Engineer: The target is the large subunit of Acinetobacter exodeoxyribonuclease VII: MSDPQLSLSEYLGTVQEVIRLTFDEPVWVRAEIRNLNVKGGHYYLELAEKDADTDKVIASCKATIWKFSASKIVLKFERETGIELASDLNVLIKIRARFDPQYGFSVNIEEIDSSFTLGEIAKRYQQIVERLTQEGLIHKNKLLPTPFDIQNVLVIAPQNAAGLGDFKKDADALERNRVCHFVYQSATFQGNTAAVSLMESVP

The starting nanobody, numbered sequentially along its chain, is: QVQLQESGGGLVQPGGSLRLSCAASGSSISGLDVGWYRQAPGKQREPVAISQSPDELLYAEPVKGRFTISRDNAQNKVYLQMNSLKPEDTAVYYCWLGIPGSIDDSWGQGTQVTVSS

Predicted starting complex, target first:
Amino acid sequence: MSDPQLSLSEYLGTVQEVIRLTFDEPVWVRAEIRNLNVKGGHYYLELAEKDADTDKVIASCKATIWKFSASKIVLKFERETGIELASDLNVLIKIRARFDPQYGFSVNIEEIDSSFTLGEIAKRYQQIVERLTQEGLIHKNKLLPTPFDIQNVLVIAPQNAAGLGDFKKDADALERNRVCHFVYQSATFQGNTAAVSLMESVP
Amino acid sequence: QVQLQESGGGLVQPGGSLRLSCAASGSSISGLDVGWYRQAPGKQREPVAISQSPDELLYAEPVKGRFTISRDNAQNKVYLQMNSLKPEDTAVYYCWLGIPGSIDDSWGQGTQVTVSS
Repeated sequence: MSDPQLSLSEYLGTVQEVIRLTFDEPVWVRAEIRNLNVKGGHYYLELAEKDADTDKVIASCKATIWKFSASKIVLKFERETGIELASDLNVLIKIRARFDPQYGFSVNIEEIDSSFTLGEIAKRYQQIVERLTQEGLIHKNKLLPTPFDIQNVLVIAPQNAAGLGDFKKDADALERNRVCHFVYQSATFQGNTAAVSLMESVP
Repeated sequence: QVQLQESGGGLVQPGGSLRLSCAASGSSISGLDVGWYRQAPGKQREPVAISQSPDELLYAEPVKGRFTISRDNAQNKVYLQMNSLKPEDTAVYYCWLGIPGSIDDSWGQGTQVTVSS
């Protein structure tokens, strides 16, 4: 009696078939773009998911948009959002699983939901404004940006204000994604006179 | 390294048909994406038809309904059946192979298709 034997390619061929049959329809997935390279008009991405509480990477995979599809997928995204497809964006993407016994697992991106990315950027902007308001560093008003426009945000704070470092991390991410531009200006704060000082500092 | 060799090009009258063939070596095409591009004189190379595994076929608008891409994974070949050919289809046709998840693709040397009276 002999136990059945498979070559490595025969074994991985069965894995390929299981993946093909199980993932026979594309699926919408949320992910962050960790890396993006364009070569010959083809887009090569690394996708990741971070734990919401710990910010640690808990999933990742490679993704591809072929040139044939890129003008429809990528140009549509960029036109609708006003943002270049790039690393550090949160995206909602329609993906199809791919597996090859020689080259491994990846996904093809068939569609990108532009509204999701715009919503994520707006949410982060609002979180920054709320943090600045809580810390007395910004007077919140109706200067929120319209879609596709770069906005200028004037941050008025005393030198070495507590929490400004954490704010700057989030603000730099927004500037990298061209959501807005931050201008920092020093001002004097004295208890209940902070509002008056902020008005005198605003050009 | 994957190598691609096209054949089946030639001169044909408008309304005629041609069948292009592309033989691949160096890797199985079964899990890979394959297709055809073309380049007319003075123009950029443009996609014509792509066969994406598992069974997704994509066609450029000018060729929909006239061209059919197919593949034979057992023989490691890709085909382009071109019907109702027009002078506008005159170009060098290139076989293309893409490796999903890899920053690499492969091209054949090209085969000339000329549609003329």

Analyst: All structures and binding changes here are computed predictions, not measurements.

Engineer: What does swapping the binder's glycine 101 to glutamine, in CDR3, do?

Analyst: It ranks worse. Gly101 makes a backbone hydrogen bond to the target's Thr64. Glutamine instead bonds to the target's backbone at Tyr103 and Phe105, while the binder's Pro100 loses its contacts. The added side chain probably displaces the loop.

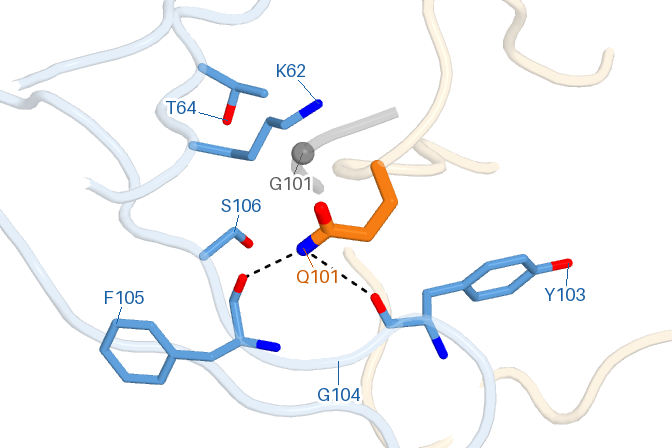
Glycine 101 to glutamine near target Thr64, Tyr103 and Phe105, with the old side chain gray, the new one orange and target residues blue. The close-ups each come from a single predicted structure, whose polar contacts are dashed; the text counts only contacts that most of the models share.

Engineer: And its neighbor, proline 100 to glutamate?

Analyst: That design underperforms badly in silico. Pro100 rests against the target's Trp66 and Arg98, and its backbone bonds to target Ser106. Glutamate yields no reliable pose, so I can only infer that the rigid, nonpolar ring matters.

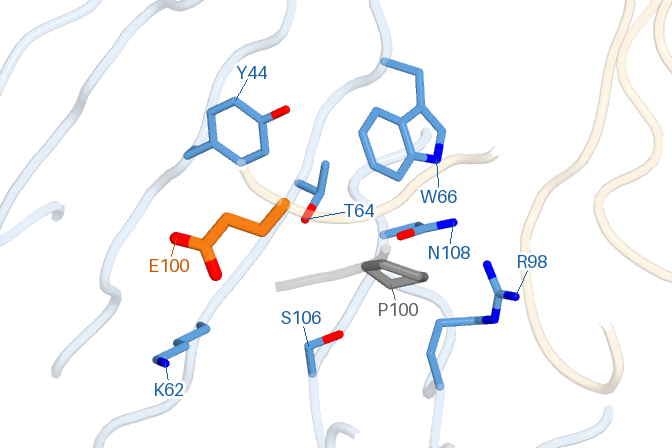
Proline 100 to glutamate, overlaid on the parent pose near target Trp66, Arg98 and Ser106.

Engineer: In CDR2, how does glutamate 56 to valine fare?

Analyst: It ranks about level, so the parent sequence stays. Glu56 forms a salt bridge with the target's Arg96 but sits near its Glu110. Valine simply packs against that arginine, and the lost attraction and relieved repulsion may cancel.

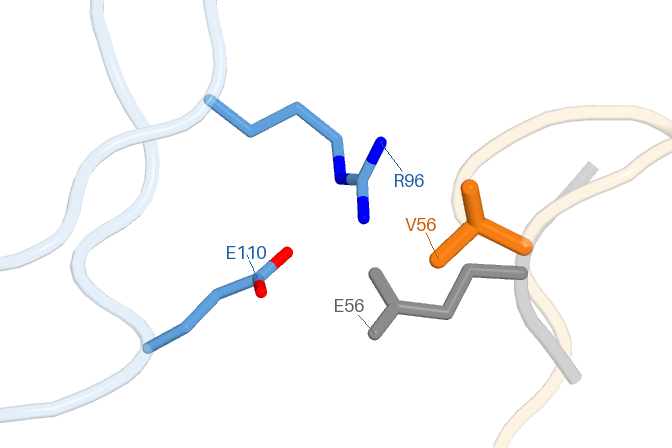
Glutamate 56 to valine beside target Arg96 and Glu110.

Engineer: What about tryptophan 96 to phenylalanine in CDR3?

Analyst: The swap is predicted to weaken binding sharply. Both rings touch the target's His42 and Trp66, but with phenylalanine the binder's Ser27, Gly31 and Glu56 lose their bonds to target Gln102, Arg98 and Arg96, respectively. The larger ring may seat the whole binder.

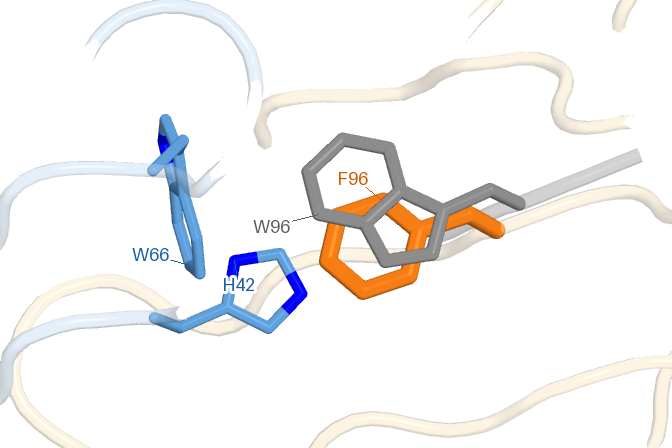
Tryptophan 96 to phenylalanine beside target His42 and Trp66.

Engineer: Also in CDR3, aspartate 105 to glutamate?

Analyst: This design outperforms in silico and becomes the parent sequence. Either acid hydrogen-bonds to the target's His42, and the binder's Ile103 actually loses contact with target Asn37. The extra methylene may ease the reach to the histidine, though the contacts don't establish that.

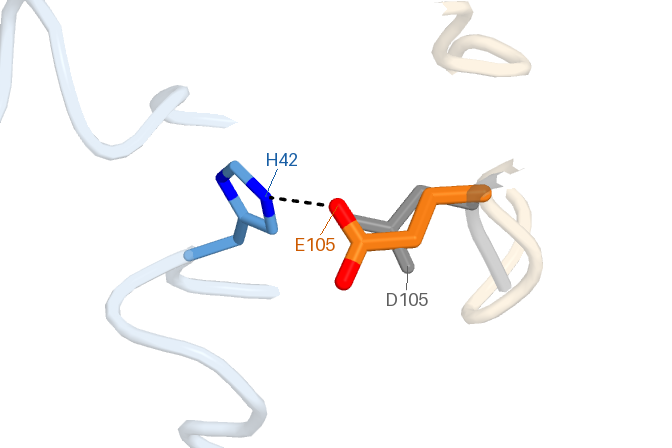
Aspartate 105 to glutamate beside target His42.

Engineer: What happens with leucine 58 to alanine in CDR2?

Analyst: The score is essentially unchanged, and we keep leucine. Alanine still touches the target's Phe68, suggesting that this contact needs little bulk.

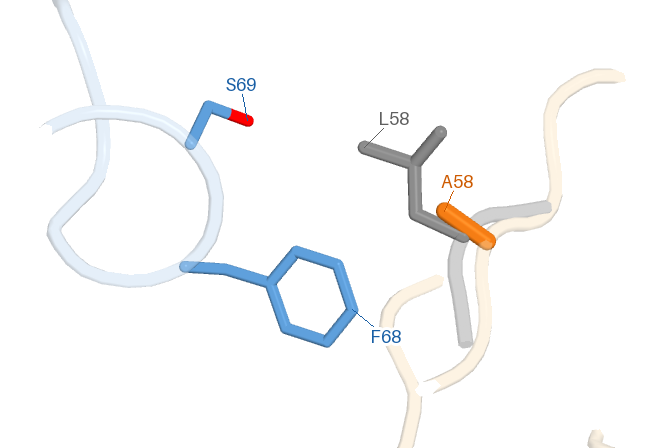
Leucine 58 to alanine beside target Phe68 and Ser69.

Engineer: In CDR1, glycine 31 to arginine?

Analyst: It is computed to be unfavorable. Gly31 bonds through its backbone to the target's Arg98, whereas arginine forms a salt bridge with target Asp100. The pose shifts, and the binder loses its hydrogen bonds from Ser27 to target Gln102 and from Asp33 to target Trp66. The new charge pair apparently cannot repay that disruption.

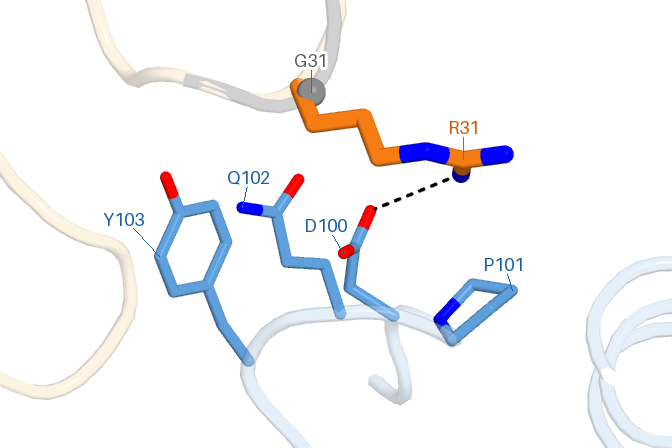
Glycine 31 to arginine near target Asp100, Pro101 and Tyr103, with the old binder overlaid on the new pose.

Engineer: Suppose we combine glutamate 56 to valine with serine 102 to glutamate, in CDR3?

Analyst: The pair ranks better, and both swaps enter the parent sequence. Val56 again trades a salt bridge for packing on the target's Arg96. Ser102 only grazes target Tyr44, while Glu102 pairs with target Lys62 and lies against target Tyr103. Valine alone is neutral in the earlier design, which points toward the new salt bridge, but Glu102 has no separate test.

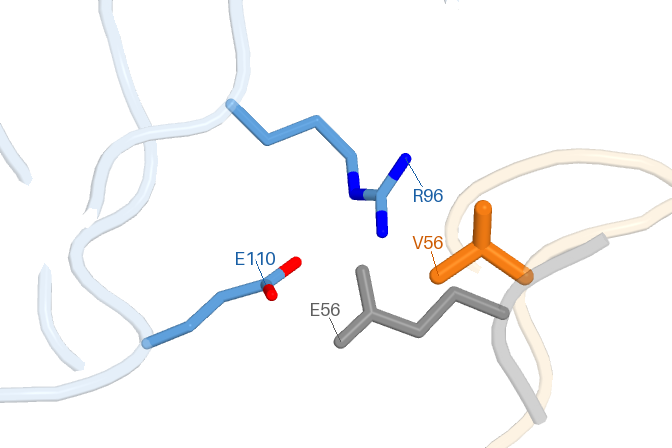
Glutamate 56 to valine, one of the paired swaps, beside target Arg96 and Glu110.

Engineer: How about tryptophan 96 to valine?

Analyst: By the score it is far inferior. Tryptophan spans the target's His42 and Trp66, and with valine no dependable pose emerges. Together with the phenylalanine result, this suggests the site needs tryptophan's broad face.

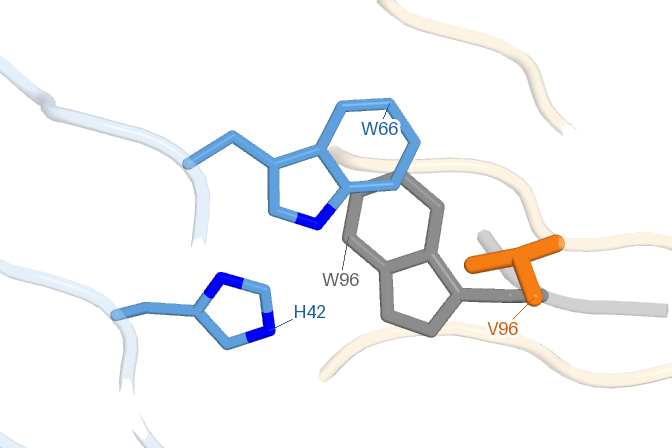
Tryptophan 96 to valine near target His42 and Trp66.

Engineer: Back in CDR2, glutamine 52 to glutamate?

Analyst: That is predicted to strengthen binding, so it joins the parent sequence. Glutamate keeps glutamine's backbone bond to the target's Arg98 and hydrogen bond to its Asn108, and adds packing on its Trp66. The binder's Asp55 also gains a salt bridge with target Arg20. These gains seem to outweigh placing a negative charge near target Glu110.

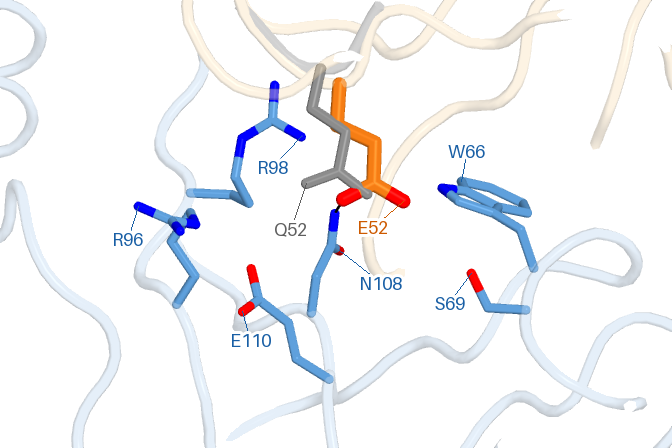
Glutamine 52 to glutamate among target Trp66, Arg98, Asn108 and Glu110.

Engineer: What of aspartate 33 to asparagine in CDR1, together with glycine 98 to aspartate in CDR3?

Analyst: The design ranks far worse. Asp33 hydrogen-bonds to the target's Trp66 and Asn108 and forms a salt bridge with its Arg98, while the binder's Gly98 just brushes that tryptophan. The variant has no trustworthy pose. Losing one charge or crowding in another could be responsible, and I cannot separate the two.

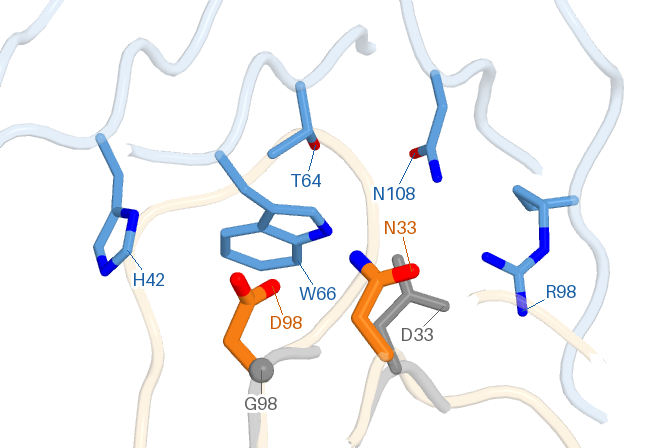
Aspartate 33 to asparagine and glycine 98 to aspartate, overlaid on the parent pose near target Trp66, Arg98 and Asn108.

Engineer: And leucine 58 to proline?

Analyst: It underperforms in silico. Proline still meets the target's Phe68, but the salt bridge from binder Asp55 to target Arg20 disappears. Since alanine is tolerated, proline's backbone constraint is a likelier cause than its size.

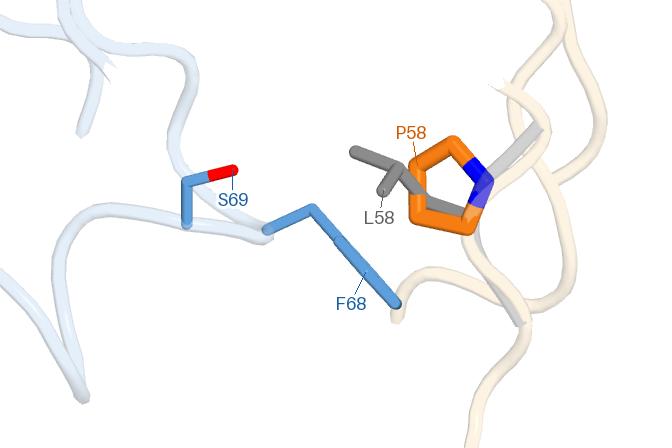
Leucine 58 to proline beside target Phe68 and Ser69.

Engineer: In CDR1, leucine 32 to methionine?

Analyst: Methionine is inferior by the score. Leu32 packs against the target's Asp100 and Tyr103, while Met32 retains only the tyrosine. A branched side chain may fill this spot better than a flexible, linear one.

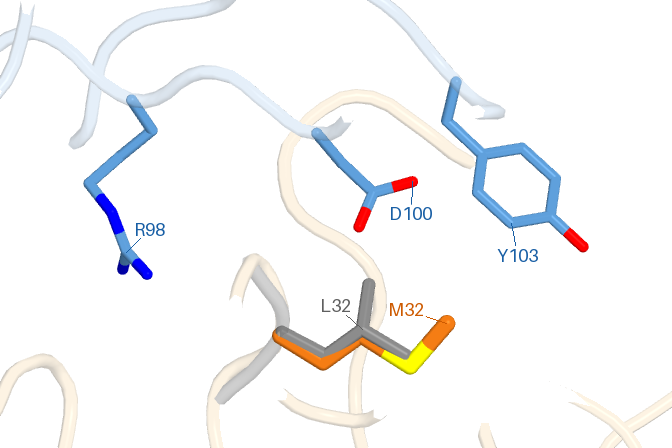
Leucine 32 to methionine near target Arg98, Asp100 and Tyr103.

Engineer: What does glutamate 52 to serine do?

Analyst: The swap is computed to be unfavorable. Serine keeps the backbone bond to the target's Arg98 but loses its Trp66 and Asn108, presumably being too short. Removing the charge near target Glu110 does not appear to compensate.

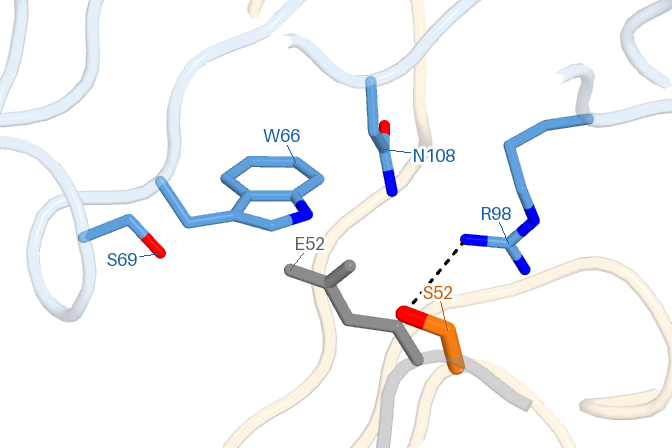
Glutamate 52 to serine near target Trp66, Arg98 and Asn108.

Engineer: And serine 30 to alanine in CDR1?

Analyst: It ranks about the same, leaving the parent sequence unchanged. Either residue only skims the target's Gln16, so the hydroxyl seems to contribute little here.

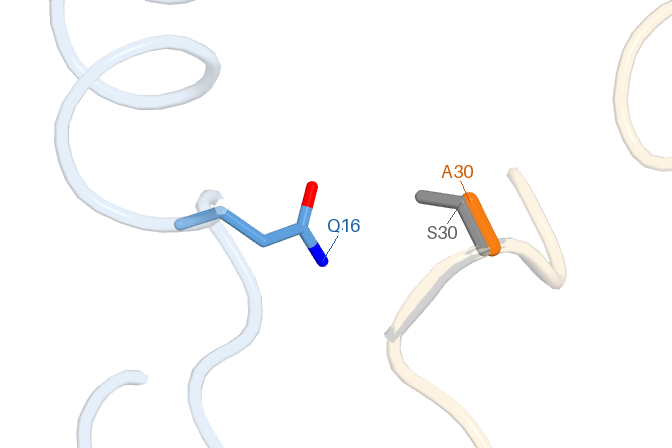
Serine 30 to alanine near target Gln16.

Engineer: Which design comes out best overall?

Analyst: The one carrying glutamine 52 to glutamate, glutamate 56 to valine, serine 102 to glutamate and aspartate 105 to glutamate. It ranks far better than the start, with a confidently predicted interface: QVQLQESGGGLVQPGGSLRLSCAASGSSISGLDVGWYRQAPGKQREPVAISESPDVLLYAEPVKGRFTISRDNAQNKVYLQMNSLKPEDTAVYYCWLGIPGEIDESWGQGTQVTVSS

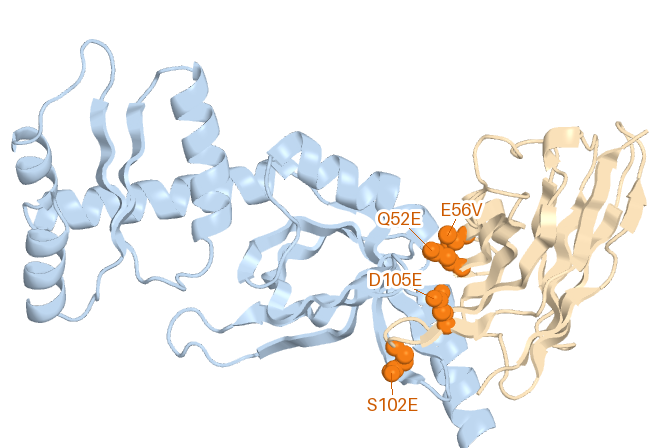
The final complex, with the target pale blue, the binder pale orange and side chains that differ from the start as orange spheres.

Engineer: So what does this target want from a binder?

Analyst: The predictions favor close packing around the target's Trp66 and Arg98, supported by well-placed acids. On the binder, that means the large aromatic Trp96, rigid Pro100, branched Leu32, and glycines at 31 and 101 for backbone bonds. Asp33 looks central too, though it is only changed within a pair.

Glutamate is favored at binder position 52, reaching target Trp66 and Asn108, and at 105, facing target His42. It probably helps at 102 as well, opposite target Lys62. Binder positions 30, 56 and 58 tolerate small nonpolar residues.

The predictions argue against shrinking the binder's side chains at 96 or 52, putting long ones at 31 or 101, and placing glutamate at 100 or proline at 58. A new polar contact seems a poor trade when it unseats the existing ones.